Designing an antibody Fv against an Azospirillum Roadblock/LC7 domain-containing protein

The target, a Roadblock/LC7 domain-containing protein from Azospirillum: MAVASKLVINIEVDDRSVLFPDGKFLSHITLHEDETPEGGEAVRMEGVFHFNESRLGPEIASLEIEDARELARSILDAVFQGRTQHVLSQTTKVAVVFNPNGFVLRFGEGSALRELFIGSPAIIRLAQGILRMTDRLSAMPAH

The starting Fv, with heavy and light chains each numbered sequentially: VH: QVQLVQSGAEVKKPGASVKVSCKAFGYTFTSYVIHWVRQAPGQGLEWVGWIYPYNGSTNYAQKFQGRVTMTRDTSISTAYMELSRLRSDDTAVYYCARFNILGDYLGIWGQGTMVTVSS VL: DIQMTQSPSSVSASVGDRVTIACRASESVFGSLNWYQQRPGKAPQLLIYAADNLASGVPSRFSGSGSGTDFTLTINSLQPEDFATYYCQQNLDMLSTFGGGTKLEIK

The predicted pose of the binder on its target:
Amino acid sequence: MAVASKLVINIEVDDRSVLFPDGKFLSHITLHEDETPEGGEAVRMEGVFHFNESRLGPEIASLEIEDARELARSILDAVFQGRTQHVLSQTTKVAVVFNPNGFVLRFGEGSALRELFIGSPAIIRLAQGILRMTDRLSAMPAH
Amino acid sequence: QVQLVQSGAEVKKPGASVKVSCKAFGYTFTSYVIHWVRQAPGQGLEWVGWIYPYNGSTNYAQKFQGRVTMTRDTSISTAYMELSRLRSDDTAVYYCARFNILGDYLGIWGQGTMVTVSS
Amino acid sequence: DIQMTQSPSSVSASVGDRVTIACRASESVFGSLNWYQQRPGKAPQLLIYAADNLASGVPSRFSGSGSGTDFTLTINSLQPEDFATYYCQQNLDMLSTFGGGTKLEIK
């Protein structure tokens, strides 16, 4: 029985200005097909840092299709308005935080907080990648 | 040893200008936004504005629009804040602080520069 | 502009006490709320960022909580070195505002 190939989308960040204080920089973000615990479709986002990690960075977030679409809309709004946008989600708090040289993606709060810095060109490509992934997932039969 | 070292105390008359310097050590100066914060004697902290040394972009608190100018010299890793048309209520300690983009906080502070405005 | 209201403006307490300081934002800052300690004659120092994350080197007797508009700094088992002024701060859209401060004095 053949297994259909899963889509993986790679978003090159390519910002080597070392904007992270500890000398690390985000090399790229990968988008993966994923499932919710209830078996619904989700987009899993992973960050890959330049330092000698293997292929996997830490999981940033796994978002249901509608939340992923709202994140993509919020990214584009933040870029065009030059303002922080907050994505209201029942499952995950997400913000696109405006900064003078790009954006911070902020997931969660308090001790669960995860943040990534992304320049303006790369964050637009991320929004496009998210929408491409959600289109693919919404075209698939429910599991 | 990351640190910010500020210029010395200044005494000015009303109507004059003052320029405070903030020299960065131990990190890549252009990679971090510098905030300026002041504190009048016996009072709280008041945000003045920030400068991004990479490209020189700035943003000022509304209260200071038209009176404050923030600049930098990347060749000597130094940020500057100039305040014009000084009044006696501009008497304060002026701090520079390095912004940490992840976490969204002011992590490294200069020692402060006392600016006294008196007749 | 987002207004930050701190209360109380001063607290008198003894070594070993538990102290709680409140900070309210005029509109939601979500979890982007920091706490600073300032000792007399010194620059402020970061205590807590993103509402409840301790900065490096900060003792575990300090804790933060809250989200949205209402935030709290708690000091458990007050020590002599904790007598200082405490400020909350938000940085939404890189437009920073500080609370008015809370002076913690020895009883």
């Amino acid at each position: 029985m053949a297994v259909a190939s899963k889509l993986v989308i790679n978003i090159e960040v390519d910002d080597r200005s070392v904007l992270f204080p500890d000398g690390k920089f985000l090399s790229h973000i990968t988008l993966h097909e994923d499932e919710t615990p209830e078996g619904g479709e989700a987009v899993r986002m992973e960050g890959v840092f330049h330092f000698n990690e293997s292929r996997l960075g830490p999981e940033i977030a796994s978002l249901e299709i509608e939340d992923a679409r709202e994140l993509a809309r919020s990214i584009l709004d933040a870029v065009f308005q030059g303002r922080t946008q907050h994505v209201l989600s029942q499952t995950t708090k997400v913000a696109v935080v405006f900064n003078p040289n790009g954006f911070v993606l902020r997931f969660g709060e308090g001790s669960a907080l995860r943040e990534l810095f992304i320049g303006s060109p790369a964050i637009i490509r991320l929004a496009q990648g998210i929408l491409r992934m959600t289109d693919r997932l919404s075209a698939m039969p429910a599991h | 040893q990351v640190q910010l070292v500020q210029s010395g105390a200044e005494v000015k008359k009303p109507g004059a200008s003052v320029k405070v310097s903030c020299k960065a050590f131990g990190y890549t100066f252009t990679s971090y936004v510098i905030h300026w914060v002041r504190q009048a004697p016996g009072q709280g902290l008041e945000w003045v504005g920030w400068i991004y040394p990479y490209n020189g972009s700035t943003n000022y608190a509304q209260k200071f629009q038209g009176r404050v100018t923030m600049t930098r010299d990347t060749s000597i890793s130094t940020a500057y804040m100039e305040l014009s048309r000084l009044r006696s209520d501009d008497t304060a300690v002026y701090y520079c602080a390095r912004f940490n983009i992840l976490g969204d906080y002011l992590g490294i502070w200069g020692q402060g520069t006392m600016v006294t405005v008196s007749s | 502009d987002i207004q930050m209201t701190q209360s109380p403006s001063s607290v008198s307490a003894s070594v070993g006490d538990r102290v709680t300081i409140a900070c309210r934002a005029s509109e939601s800052v979500f979890g982007s709320l920091n706490w600073y300690q300032q000792r007399p004659g010194k620059a402020p120092q970061l205590l807590i960022y993103a509402a409840d994350n301790l900065a490096s080197g900060v003792p575990s007797r300090f804790s933060g909580s809250g989200s949205g508009t209402d935030f709290t700094l708690t000091i458990n088992s007050l020590q002599p070195e904790d007598f200082a002024t405490y400020y909350c701060q938000q940085n939404l859209d890189m437009l920073s505002t500080f609370g008015g401060g809370t002076k913690l004095e020895i009883k």

All structures and binding outcomes here come from computation, and none has been measured.

1. The mutant light S32H/D52S is predicted to bind far better than the starting design and becomes the parent. The starting design has no reliably modelled binding position. Now light H32, in CDR-L1, hydrogen-bonds to target H86 and R106 and rests against that arginine, while light S52, in CDR-L2, grazes target G110. Histidine plausibly reaches polar partners that serine cannot, but the replacements arrive together, so neither can take sole credit.

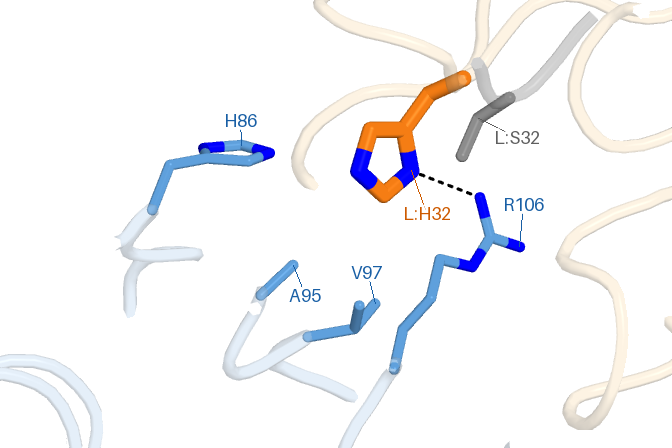
Light S32H beside target H86, A95, V97 and R106, with the old side chain gray, the new one orange and target residues blue. In every panel, a dashed line is a polar contact in that particular model; the description keeps to bonds found in a majority of the models.

2. With heavy N100Q, predicted binding is about the same, and the parent stays. Neither amide at this CDR-H3 position keeps a lasting contact with the target, which may be why the extra length matters little. Elsewhere, light H32 picks up contact with target V97.

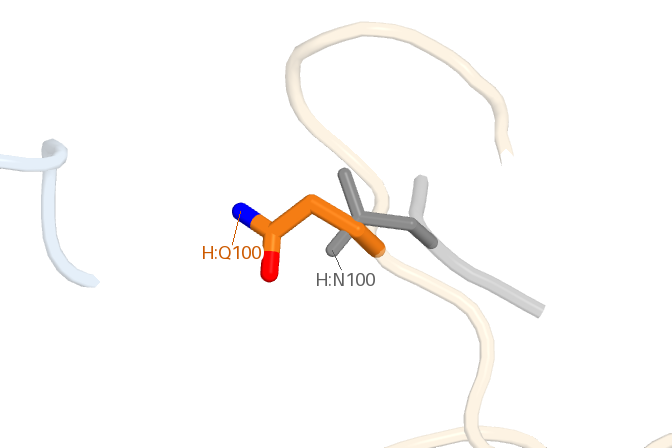
Heavy N100Q, with no target residue near enough to draw.

3. Light N53T gives a predicted gain and is carried forward. In CDR-L2, both asparagine and threonine lie against target G110 and hydrogen-bond to its backbone, but threonine also meets target L113. Its methyl group probably suits that leucine. Nearby, light Y49 gains contact with target L113, and light S52 gains a hydrogen bond to the backbone of target G110, suggesting a closer fit along this target loop.

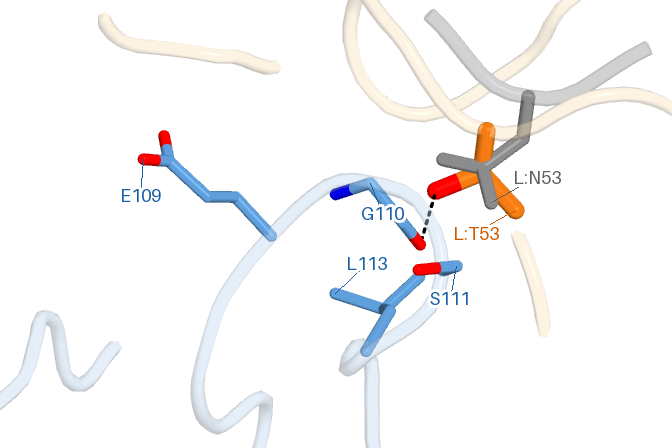
Light N53T with target E109, G110, S111 and L113.

4. Heavy S31K leaves predicted binding essentially unchanged and is not kept. In CDR-H1, the serine hydrogen-bonds to the backbone of target S17, whereas the lysine simply leans on that residue. The exchange appears roughly even.

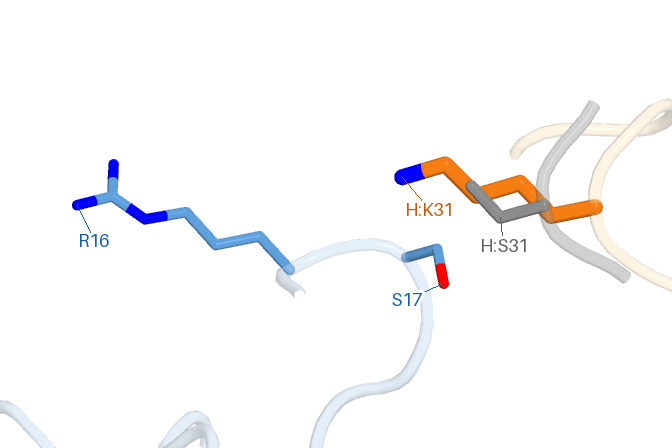
Heavy S31K next to target R16 and S17.

5. For heavy W50V/light H32S, predicted binding is far weaker. In the parent, heavy W50 of CDR-H2 lies against target P100, while light H32 hydrogen-bonds to target H86 and touches target V97. The mutant cannot be placed on the target with confidence. Both replacements exchange a ring for a smaller side chain that probably falls short of these partners, though their separate costs are unknown.

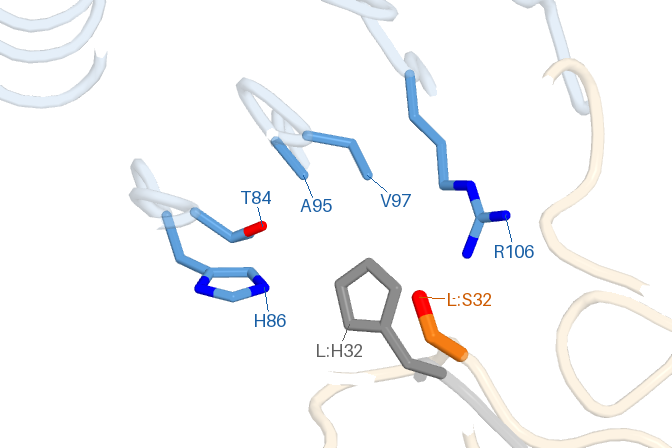
Light H32S laid onto the parent's pose, with target T84, H86, A95, V97 and R106.

6. Heavy G103Y/light A50Y brings a large predicted loss. Heavy G103, in CDR-H3, hydrogen-bonds through its backbone to target R106 and E115; tyrosine keeps the bond to the arginine but only presses against the glutamate. In CDR-L2, light Y50 retains the alanine's contact with target L113 and adds target R106. Meanwhile heavy I101 leaves target V104, light Y49 leaves target L113, and light S52 loses its bond to target G110. The added rings seem to crowd the site and displace their neighbours.

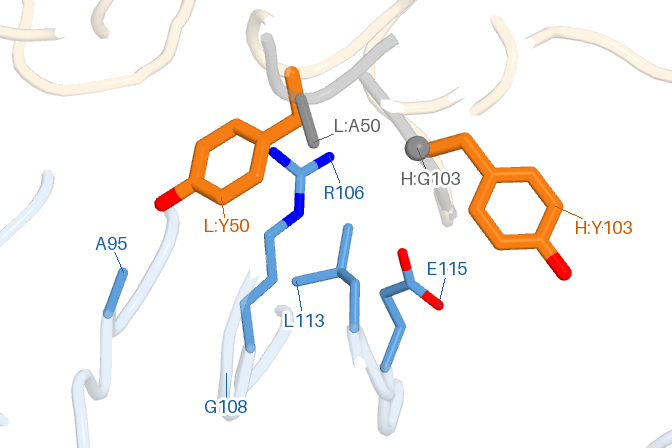
Heavy G103Y/light A50Y among target A95, R106, G108, L113 and E115.

7. The mutant heavy N55D/F99H is predicted to bind better and becomes the parent. Heavy position 55, in CDR-H2, has no persistent target contact before or after, and heavy position 99, in CDR-H3, only brushes target N99 with either ring. Heavy I101 even loses contact with target N99 and V104. The contacts do not explain this gain or show which replacement supplies it.

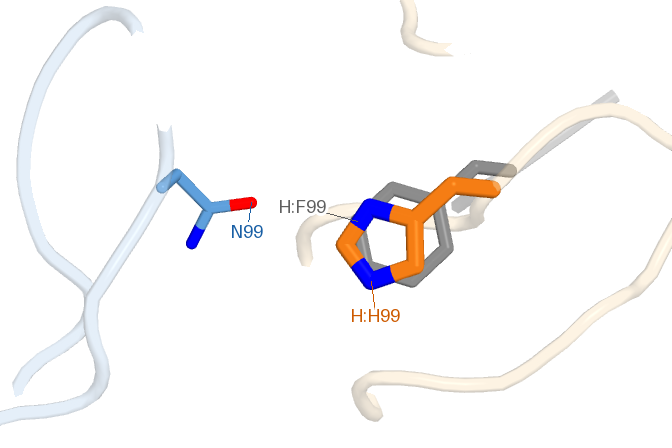
Heavy F99H near target N99.

8. With heavy Y52K/light Y49I, predicted binding is weaker. Heavy Y52, in CDR-H2, lies across target P100 and N101; lysine still touches the proline and hydrogen-bonds to its backbone, but gives up the asparagine. At light framework position 49, isoleucine meets target L113 as tyrosine does. Broad aromatic faces may cover these loop residues better, although either replacement could account for the loss.

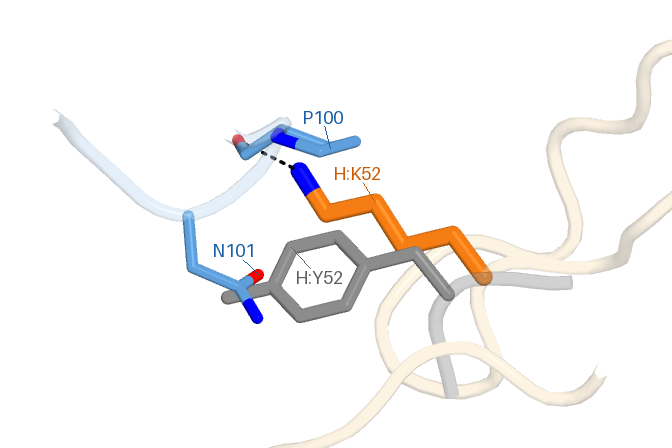
Heavy Y52K with target P100 and N101.

9. Heavy Y32V is predicted to bind about as well as the parent, which is retained. This CDR-H1 tyrosine only skims target V18, and valine has no regular partner, so there seems to be little to lose. Heavy I101 regains contact with target N99 without evident benefit.

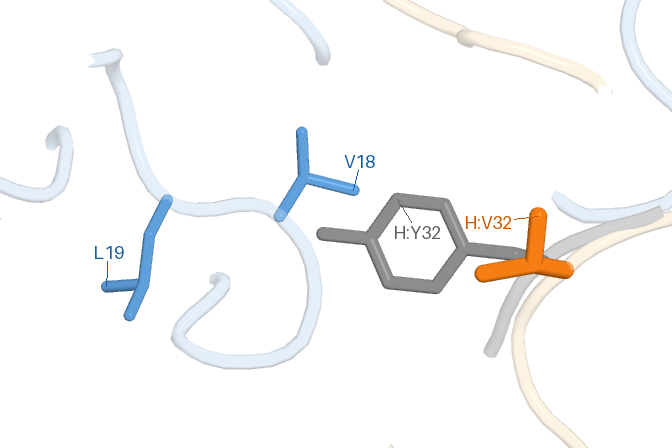
Heavy Y32V beside target V18 and L19.

10. The mutant heavy I101S/light D93H is predicted to bind far worse. In the parent, heavy I101 of CDR-H3 sits against target V18 and F117. Light D93 of CDR-L3 rests on target R83 and hydrogen-bonds to the backbone and side chain of target T84. No dependable binding geometry emerges for the mutant. Serine is probably too small and polar for the hydrophobic patch, and histidine may disrupt the aspartate's bonds, but the effects cannot be separated.

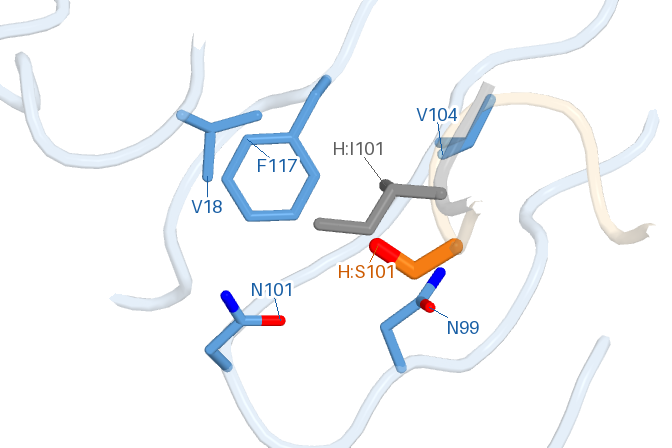
Heavy I101S superimposed on the parent's pose, with target V18, N99, N101, V104 and F117.

11. Heavy I101L/light S52D produces a predicted loss. Leucine keeps the isoleucine's contact with target F117 but trades target V18 for target N99, N101 and V104. Light D52 preserves the hydrogen bond to the backbone of target G110, yet light T53 no longer nestles against target G110 and L113. The altered branching may fit less well, or the restored negative charge may unsettle CDR-L2 near target E109. A side chain that touches more residues does not guarantee a better design.

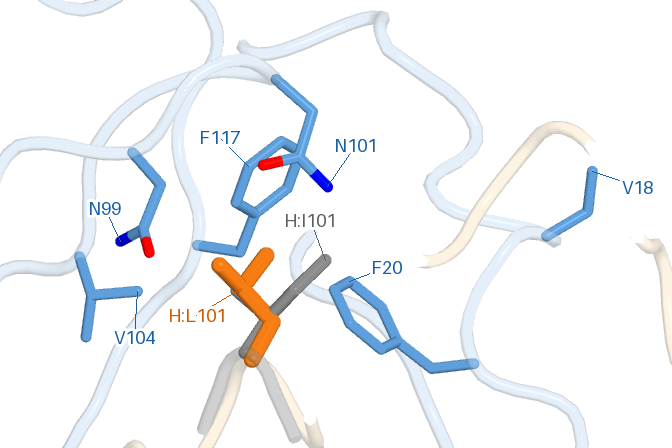
Heavy I101L among target V18, F20, N99, N101, V104 and F117.

12. For light H32W/Y49V, predicted binding is much weaker. The parent sets light H32 against target H86 and V97, and light Y49 against target L113; the mutant's placement is too uncertain to assign contacts. Tryptophan may be too bulky to reproduce the histidine's hydrogen bond, and valine may be too short for the leucine. Both smaller and larger replacements of light H32 have now fared badly, though each came with another change.

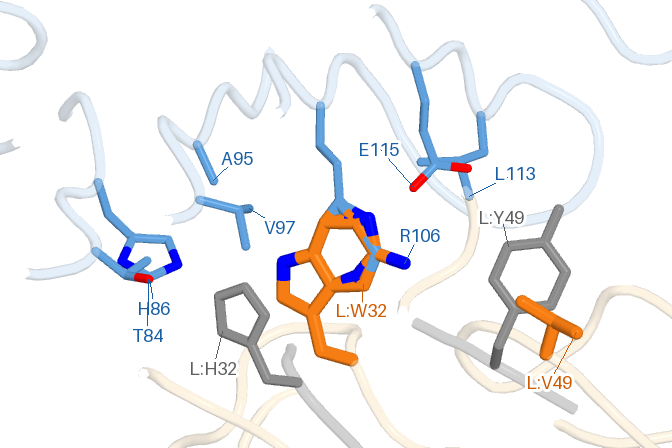
Light H32W/Y49V with target T84, H86, A95, V97, R106, L113 and E115.

13. Heavy S31N makes no appreciable difference to predicted binding and is not adopted. In the current parent, heavy S31 hydrogen-bonds to target N101 through its own backbone, and asparagine does likewise. A main-chain contact plausibly leaves the side chain free to vary.

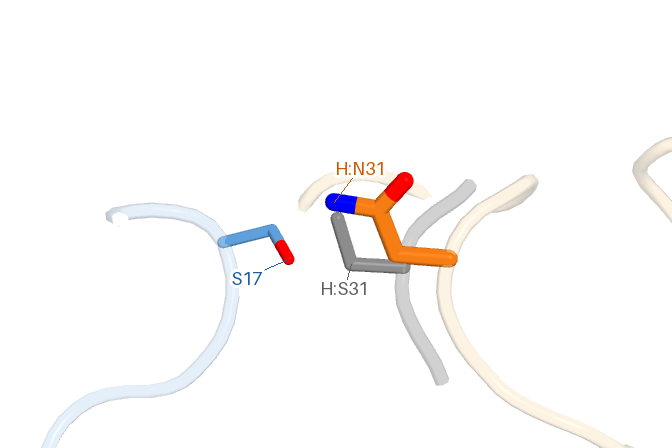
Heavy S31N near target S17.

14. With heavy D104E, predicted binding holds about level, so the parent stands. The CDR-H3 aspartate is only marginally in touch with target V97 and R106. The longer glutamate lies against target V97 and hydrogen-bonds to target N99. The cost of ordering and partly desolvating a flexible, charged side chain may offset these new contacts.

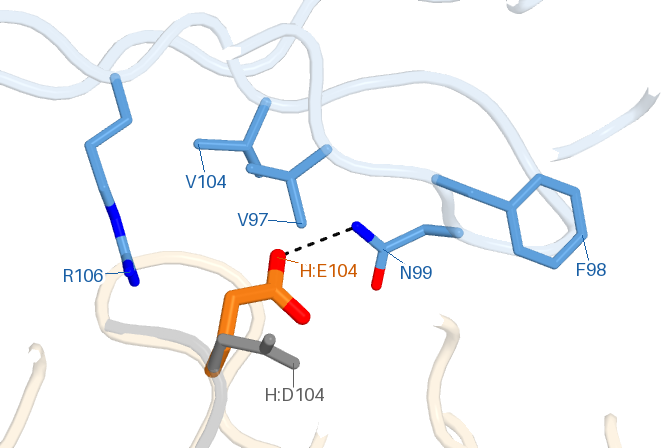
Heavy D104E beside target V97, F98, N99, V104 and R106.

15. Heavy Y52H/light A50R gives a large predicted loss. The parent's heavy Y52 covers target P100 and N101, and its light A50 abuts target L113, whereas the mutant yields no trustworthy model of the complex. Histidine offers a smaller ring, and arginine puts bulk and positive charge where there was only a methyl group. Either could spoil the fit.

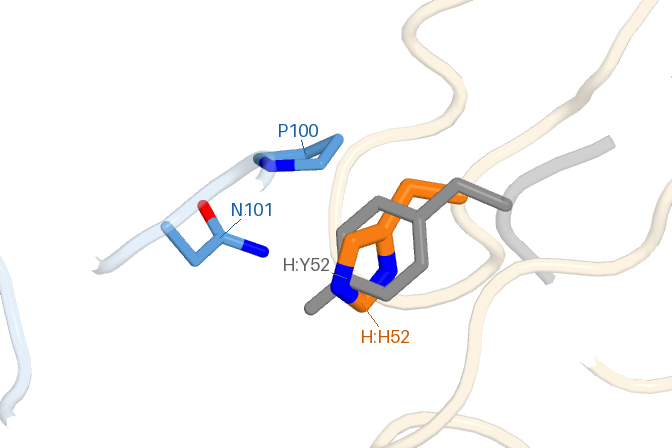
Heavy Y52H next to target P100 and N101.

16. The mutant heavy S31W/D104S is predicted to bind much like the parent and is not carried forward. Tryptophan loses the backbone hydrogen bond to target N101 and instead lies against target R16 and F25. Heavy S104 retains just a glancing contact with target R106. The effects could cancel, but the earlier single replacements suggest that both positions are simply tolerant.

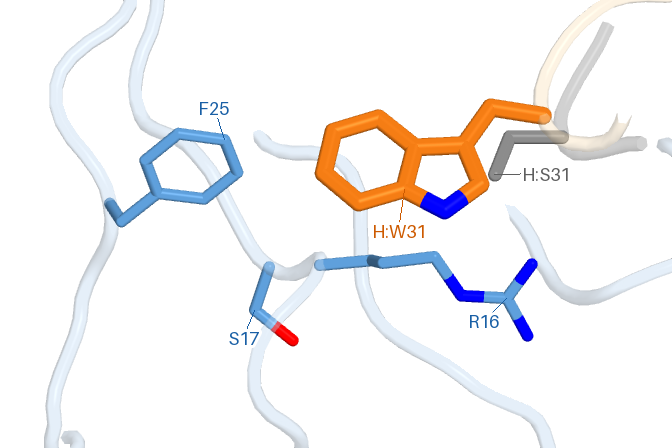
Heavy S31W with target R16, S17 and F25.

17. For heavy Y32R/light A50R, predicted binding is far weaker. Where the tyrosine skims target V18, heavy R32 touches target L19 and hydrogen-bonds to its backbone. Light R50 keeps contact with target L113 and forms a salt bridge with target E115, but also presses against the like-charged target R106. Heavy G103 loses its bond to target R106, light S52 loses its bond to target G110, and light Y49 parts from target L113. Crowding and repulsion probably outweigh the salt bridge. Every mutant that enlarges light A50 shows a large predicted loss, although none changes it alone.

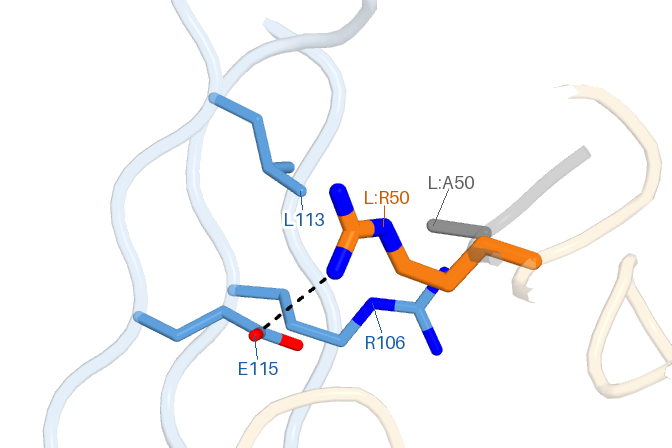
Light A50R among target R106, L113 and E115.

The best design overall is mutant 7, which carries heavy N55D/F99H and light S32H/D52S/N53T. It has a confidently modelled interface and is predicted to bind far better than the starting design.

Its sequence: VH: QVQLVQSGAEVKKPGASVKVSCKAFGYTFTSYVIHWVRQAPGQGLEWVGWIYPYDGSTNYAQKFQGRVTMTRDTSISTAYMELSRLRSDDTAVYYCARHNILGDYLGIWGQGTMVTVSS VL: DIQMTQSPSSVSASVGDRVTIACRASESVFGHLNWYQQRPGKAPQLLIYAASTLASGVPSRFSGSGSGTDFTLTINSLQPEDFATYYCQQNLDMLSTFGGGTKLEIK

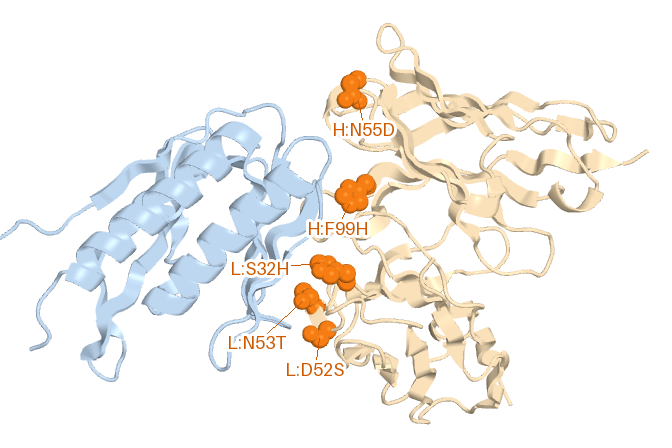
The whole final complex, with the target pale blue, the binder pale orange and side chains that differ from the start as orange spheres.

On the light chain, the predictions favor compact residues that combine hydrogen bonding with close packing. Light H32 serves the strand residues H86 and V97 of the target. Light S52 and T53 bond to the backbone of target G110, while light Y49, A50 and T53 gather around target L113; the threonine is the only predicted gain traced to a single replacement. Light D93 supplies an acidic, hydrogen-bonding group beside target R83 and T84.

On the heavy chain, the predictions favor aromatic W50 and Y52 against target P100, a branched hydrophobic I101 against target V18 and F117, and G103 with its backbone available to target R106 and E115. Heavy D55 and H99 are favored as a pair, for reasons the contacts do not reveal. Other hydrophobic contacts remain untested: heavy L102 on target F20, V104, E115 and L116, light F30 on target H86 and L88, light L92 on target T84, and heavy V33 and light M94 on target P100.

Heavy positions 31, 100 and 104 accept the replacements tried with little predicted change, as heavy position 32 accepts valine. The warnings all come from paired replacements, so they are less certain for any one position. The predictions favor avoiding bulk at light 50 and heavy 103, positive charge beside target R106, replacement of light H32, light D93 or heavy I101, and removal of the aromatic rings that cover target P100 and L113.